# Fitting a minibinder to a TetR/AcrR family regulator

A tyrosine next to a proline, close to the N terminus, is the landmark of this site on an Actinomycetes TetR/AcrR family transcriptional regulator. The binder is an 81-residue helical miniprotein. All structures and binding effects described here are computed, not measured.

Target: MTGKRKPRGPYRKGIERREQILDTALEVFSQHGDRGSSLQEIADRVGLTQAGVLHYFGSREELLLAILKRRDKLDSQVGEDVRSPGEAVTRTVRHNMEQSGLVKLFVALSAAAATDPVHHAHGYFADRYRELTGQIVRGLEQGQHSGQVRKDVQADHMARLLLAVSDGLQLQWLMDPSVDMVALVETFNQMCLAWAGPAEAEPAR

Starting binder: MPKTEEEALEELKEALDEFKEADDEFDIDDEDDQEELERLSRRLARAARAYVKVASDPRNYEIYYEAKMAAEIYEAFFEER

The predicted pose of the binder on its target:
């Protein structure tokens, strides 16, 4: 750092402190999941009481949502020159199988947001679905143009279904770990490929 | 006379911008800066409450949530110190 930054007041310093706490929280959840001692471990590592930690987030539920947002941000910042949206979803699902605590957190918060329109996370999940659907549509349309993705199904239909399959499989997997989420997402991905759709017919004779 | 949604939103935007600007120029050795930022934080919280009373669907307004979070972060850091 060679240049001077603007002076920072208590609000800007508070943002930096909150980010430090959130990094610690994500690390704790990655190691332990959401256990009864997880909030105390976070507090101990950052030198606060549990109440002090929660004050930065408003509540335990808001802390949990912030953890999910942090993970999503980190995942989106990892280089992602994935050639297809289906591969991106498969990679995400494979990664999530190693972090069942975060999958549980996602399912619980998204269900709460879906069933309560006044839930503080409702806008976040609505925006998340809108943004992800848009990204997937663009990738599928590029695949349709290149001849890799079937053209007889609307890209926005395939995009919505891909997200639904991914979310639904994770819910099922939490209740039955024998569910092979990767294989099932790949089955859907195969259904989206050009060779899965109607072939151009040649005259029989 | 009750504020319109548009009037309340503009006041919220102004309160948030003024709060952030005062924080950006904050001098820890200047007691007037500390008092001003605290005043602006309370004004920001009041503006957010006024906005939510007239907003059509406050859950969909990003600036309301930004303002609420900003006031909460300021209070959390102030209490930690």

That landmark is target Tyr11, which opens a helix together with Pro10. Each candidate changes the binder and is compared with the working design, the best so far.

## The binder's first loop and third helix

Q: Going by predicted binding, would I regret ordering F26L?

A: Probably; predicted binding gets worse. Binder Phe26, in the first loop, lies against target Gly9 and Pro10. With leucine, the binder cannot be placed reliably. A flat ring may cover these residues better than a smaller, branched side chain.

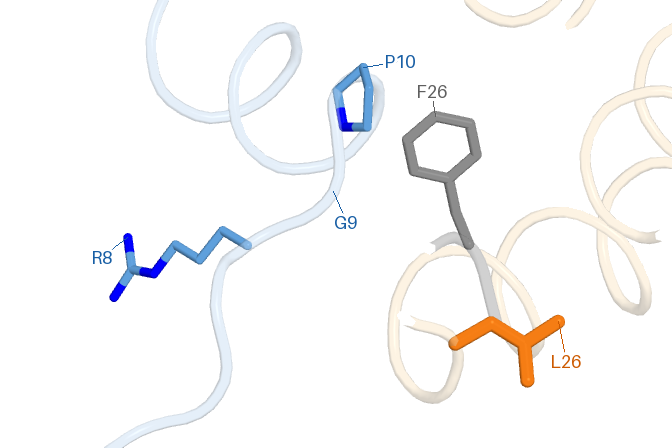
F26L near target Arg8, Gly9 and Pro10, with the old side chain gray, the new one orange and the target blue. Dashes in these pictures mark polar contacts in a single prediction; the text counts only contacts that most of the models share.

Q: Does R81K leave predicted binding intact?

A: Yes, essentially untouched. Neither side chain at the binder's C terminus holds a steady contact with the target, and the positive charge is preserved. The working design keeps Arg81.

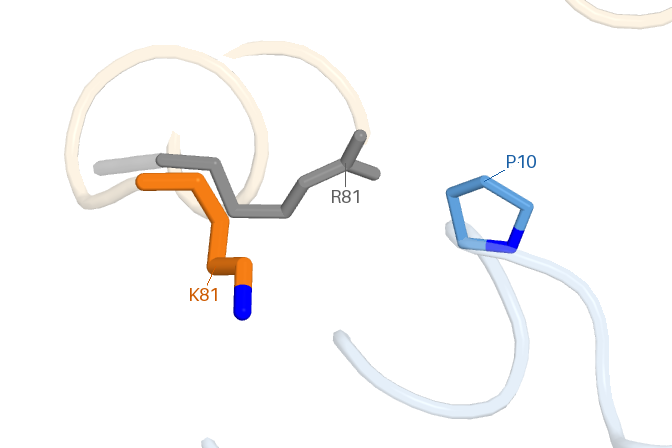
R81K, shown with target Pro10.

Q: With R59L, is the predicted binder stronger or weaker?

A: Weaker. Neither arginine nor leucine at this helix 3 position makes lasting contact with the target. Elsewhere, binder Asp23 loses its backbone hydrogen bond to target Gly9, but the contacts do not explain how so distant a change acts.

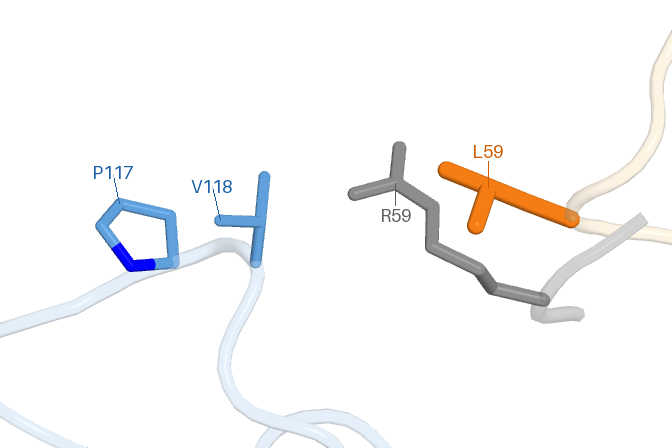
R59L, shown with target Pro117 and Val118.

Q: Would I regret ordering F77K?

A: Very likely; predicted binding gets far worse. Binder Phe77, on helix 3, rests on target Pro10, Lys13 and Gly14. With lysine, no dependable arrangement emerges. The change probably costs a broad packing surface while bringing positive charge near target Lys13 and Arg17.

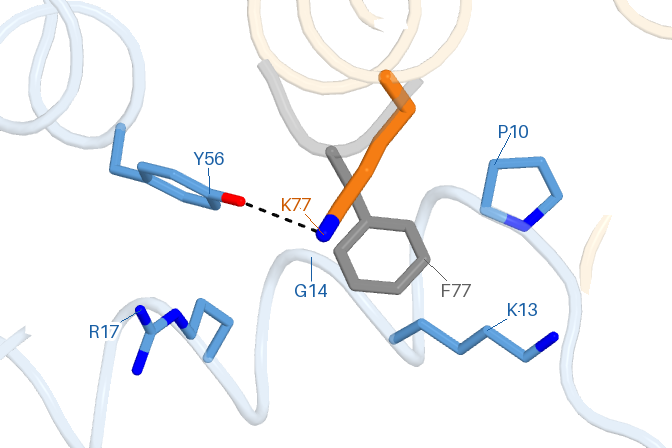
F77K among target Pro10, Lys13, Gly14, Arg17 and Tyr56.

Q: Does F26Y preserve predicted binding?

A: No, it impairs it, and the binder's position becomes uncertain. Tyrosine retains the ring that covers target Gly9 and Pro10, so a ring alone is evidently not enough. The added hydroxyl may be awkward in these surroundings.

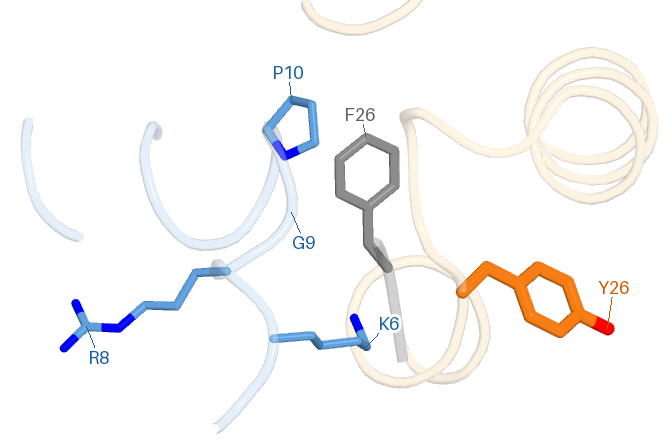
F26Y beside target Lys6, Arg8, Gly9 and Pro10.

## Around target Tyr11 and His55

Q: Does F19Y/K68R/F77I/E79I give a stronger or weaker predicted binder?

A: Much weaker, with no reliable placement. In the working design, Phe19 on helix 1 meets target Tyr11, Lys68 grazes target Glu62, and Glu79 hydrogen-bonds to target His55. Isoleucine can replace neither that bond nor the ring at binder position 77, though no single change can be blamed.

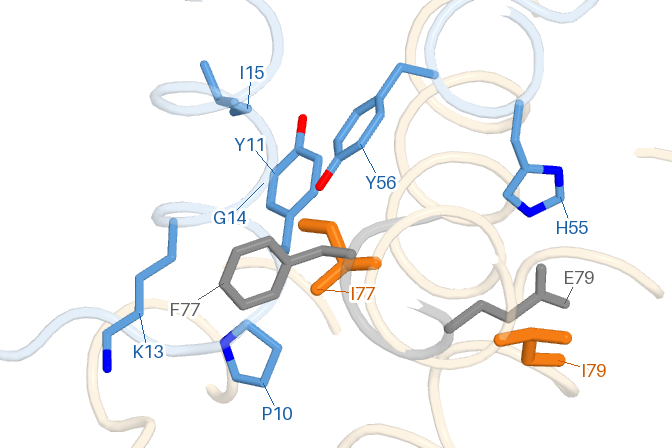
F77I/E79I laid onto the earlier pose, near target Pro10, Gly14, His55 and Tyr56.

Q: Is D24E/K68I/I73T/A76R an order I would regret?

A: Very likely; modelled binding falls sharply and the complex is poorly defined. Binder Asp24 normally forms a salt bridge with target Arg12, Ile73 nestles among target Tyr11, Gly14, Ile15 and Arg18, and Ala76 sits against target His55 and Tyr56. Threonine may underfill its site and arginine may crowd the rings, but these effects are not separated.

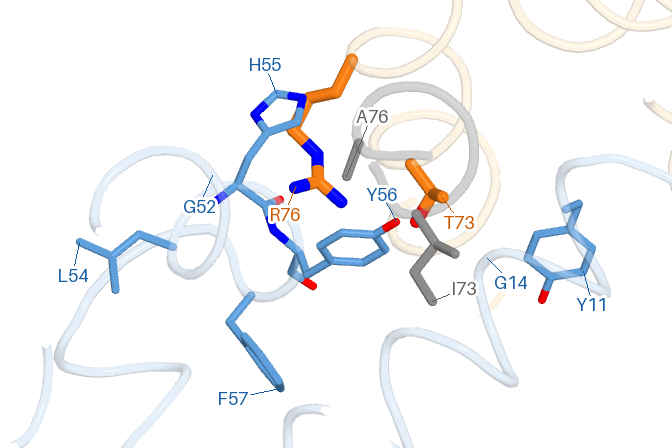
I73T/A76R laid onto the earlier pose, near target Tyr11, Gly14, His55 and Tyr56.

Q: Does predicted binding survive A70F?

A: No, it is severely impaired. Binder Ala70, on helix 3, sets its methyl group against target Tyr11. With phenylalanine, the binder finds no convincing position, suggesting that there is too little room for another ring.

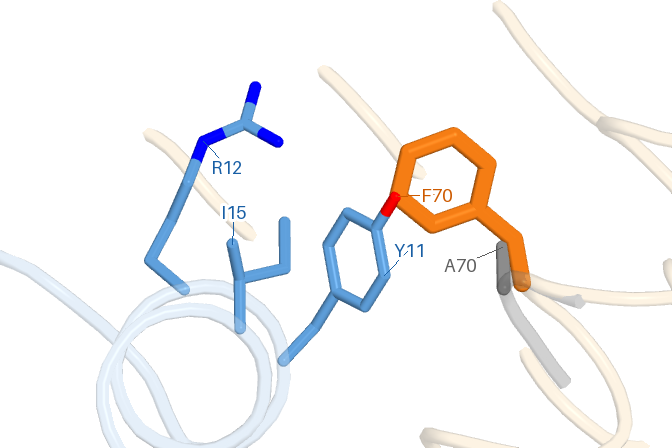
A70F laid onto the earlier pose, with target Tyr11, Arg12 and Ile15.

Q: Would you expect F19R to make a stronger or weaker binder?

A: The prediction is far weaker. Binder Phe19 gives target Tyr11 an aromatic neighbour, and with arginine the placement is unresolved. A flexible, charged side chain is probably a poor substitute for that nonpolar surface.

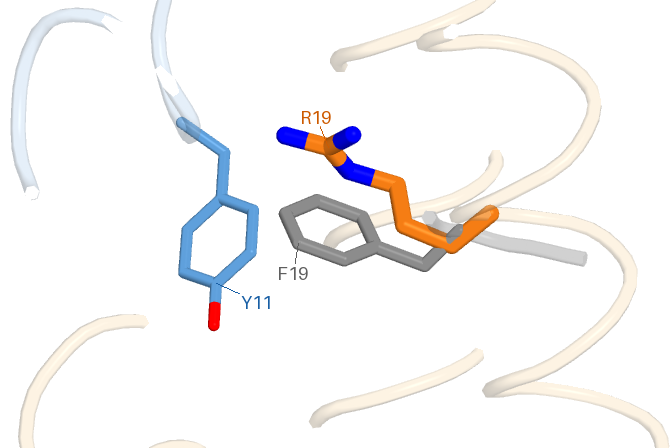
F19R laid onto the earlier pose, beside target Tyr11.

Q: Would I regret choosing F19R/R59F/I73Y/E80I?

A: Very likely; predicted binding is much worse, with no trustworthy model of the complex. F19R is already damaging alone. Binder Tyr73 may also crowd target Gly14, while Ile80 cannot reproduce Glu80's salt bridge to target Arg17 or hydrogen bond to target Tyr56. Their individual costs are unknown, and the starting binder remains the working design.

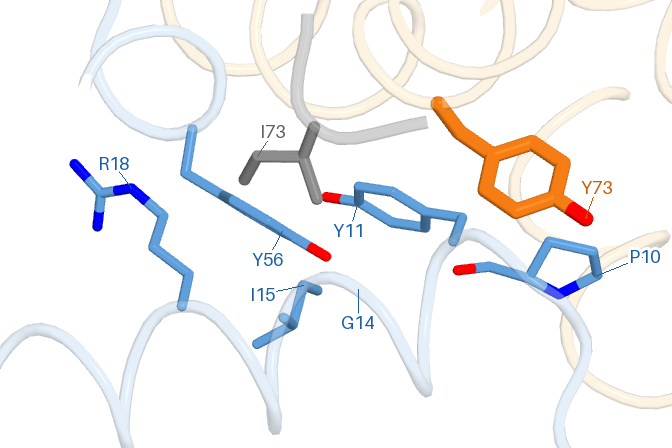
I73Y laid onto the earlier pose, among target Tyr11, Gly14, Ile15 and Arg18.

## The end of helix 3 and its neighbours

Q: Does E72N leave predicted binding intact?

A: Yes, and it improves it. Binder Glu72 lies near target Glu62, pairing two negative charges. Neutral asparagine instead brushes target His55, Phe57 and Gly58. Relief of repulsion is the likely benefit, and it comes despite binder Asp23 losing its backbone hydrogen bond to target Gly9. E72N enters the working design.

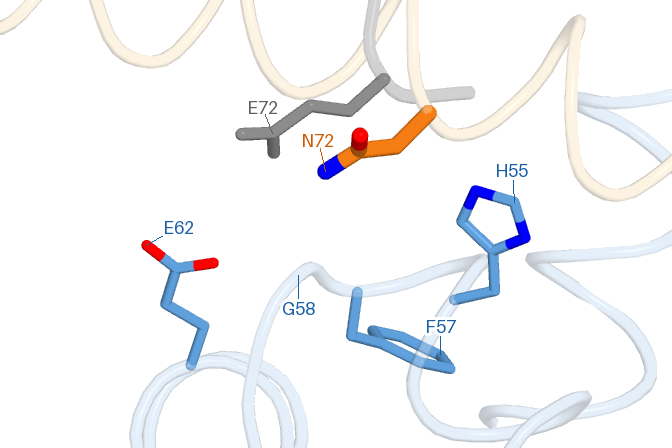
E72N near target His55, Phe57, Gly58 and Glu62.

Q: If F78E is made, is the predicted binder stronger or weaker?

A: Stronger. Binder Phe78 has no steady target contact, whereas glutamate leans on target Pro10. Neighbouring Phe77 also gains contact with target Tyr56. The helix end may seat better, and an acid could suit this basic stretch of target, although Glu78 forms no salt bridge with it. F78E is carried forward.

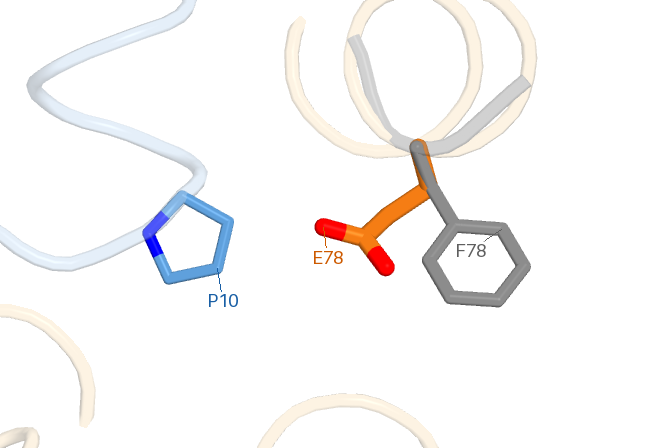
F78E beside target Pro10.

Q: Would I regret ordering F26Y/I28H/A71I/F77Y?

A: No, predicted binding improves. Binder Tyr26 still covers target Gly9 and Pro10, and Tyr77 keeps target Pro10, Lys13 and Gly14 but gives up Tyr56. Binder His28 loses isoleucine's light touch on target Lys13, and position 71 still has no steady target contact. Elsewhere, binder Glu79 settles against target His55, while Lys68 loses a salt bridge to target Glu62.

These contacts do not clearly explain the gain, and no one change earns the credit. F26Y is unfavorable alone in the starting binder, so its effect may depend on context, or the other changes may outweigh it. All four join the working design.

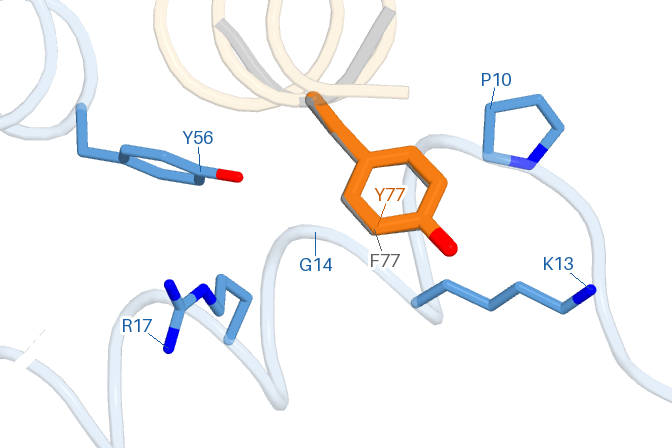
F77Y among target Pro10, Lys13, Gly14, Arg17 and Tyr56.

## Along target Arg12 to Arg18

Q: Does D24R/Y65F/I73H/E79Q preserve predicted binding?

A: No, it greatly impairs it. Binder Arg24 faces target Arg12 with a like charge where there was a salt bridge, although binder Asp23 picks up a bridge to that arginine. Binder His73 keeps isoleucine's neighbours and adds a hydrogen bond to target Arg18. Binder Phe65 and Gln79 retain their contacts with target His120 and His55 respectively, but binder Glu75 loses its hydrogen bond to His55. Charge repulsion and a more polar position 73 are plausible causes, neither tested alone.

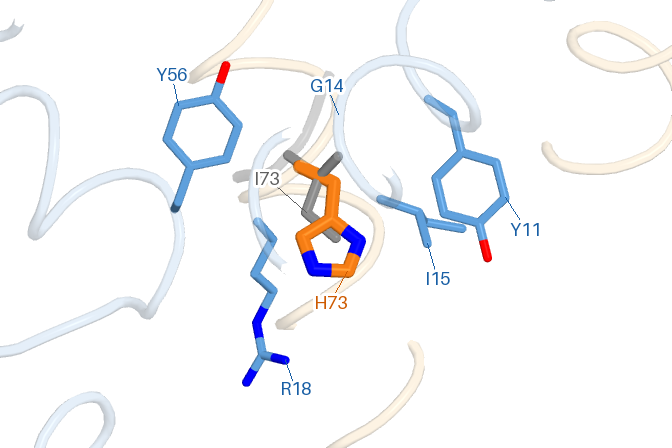
I73H among target Tyr11, Gly14, Ile15, Arg18 and Tyr56.

Q: Is F19I/A70G/Y77A/R81K predicted to bind more strongly or more weakly?

A: Far more weakly, and its position on the target is uncertain. Binder positions 19 and 70 both shrink beside target Tyr11, and position 77 loses its ring over target Pro10 and Gly14. Glycine may also loosen helix 3. Since R81K alone made little difference earlier, suspicion falls on the other changes together.

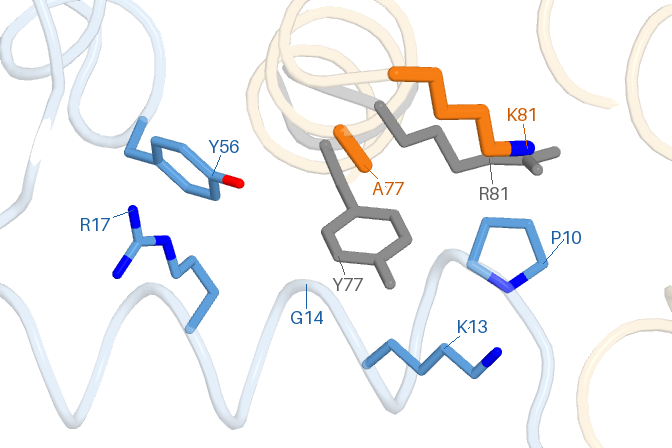
Y77A/R81K, shown with target Pro10, Lys13, Gly14, Arg17 and Tyr56.

Q: Is Y77D something I would regret ordering?

A: Very likely; predicted binding drops steeply. Binder Asp77 still reaches target Pro10 and Gly14 but loses Lys13. Binder Glu78 leaves target Pro10, and the backbone hydrogen bond between binder Asp23 and target Gly9, which had returned, disappears. With lysine also unfavorable here, the position seems to need a broad ring more than either charge.

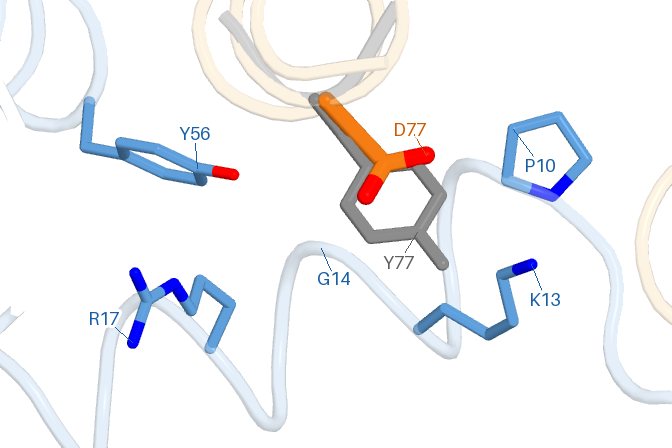
Y77D among target Pro10, Lys13, Gly14, Arg17 and Tyr56.

## What this target wants

The best design carries F26Y/I28H/A71I/E72N/F77Y/F78E. It is predicted to bind far better than the starting binder, with a confidently modelled interface.

Final binder: MPKTEEEALEELKEALDEFKEADDEYDHDDEDDQEELERLSRRLARAARAYVKVASDPRNYEIYYEAKMAINIYEAYEEER

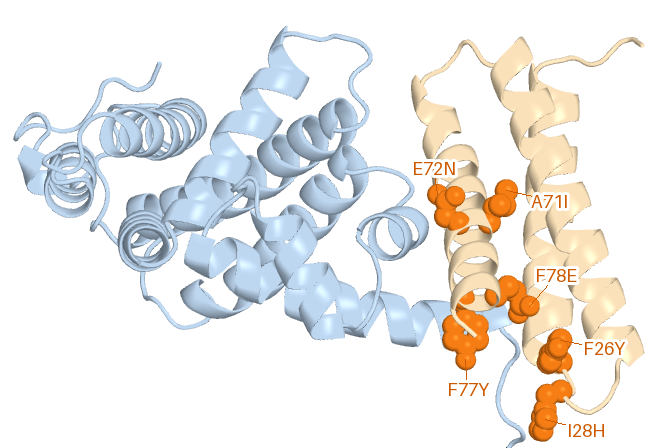
The final complex, with the target pale blue, the binder pale orange and side chains that differ from the start as orange spheres.

The predictions favor close packing around target Pro10, Tyr11 and Gly14. On the binder, that means phenylalanine at 19, a small alanine at 70 and an aromatic ring at 77. Position 26 is sensitive: phenylalanine is preferred in the starting binder, and tyrosine appears in an improved design only alongside other changes. Ile73 and Ala76 look worth keeping, though they were altered only in combinations.

Around this core, the favored designs keep binder Asp24 and Glu80 opposite target Arg12 and Arg17, with Glu75 and Glu79 hydrogen-bonding to target His55. The individually supported gains are neutral Asn72 near target Glu62 and Glu78 beside target Pro10.

The predictions argue against charge at binder positions 19 and 77, bulk at 70, and like charges facing across the interface. Even positions without target contacts deserve care: Arg81 tolerates lysine, but replacing Arg59 with leucine weakens predicted binding.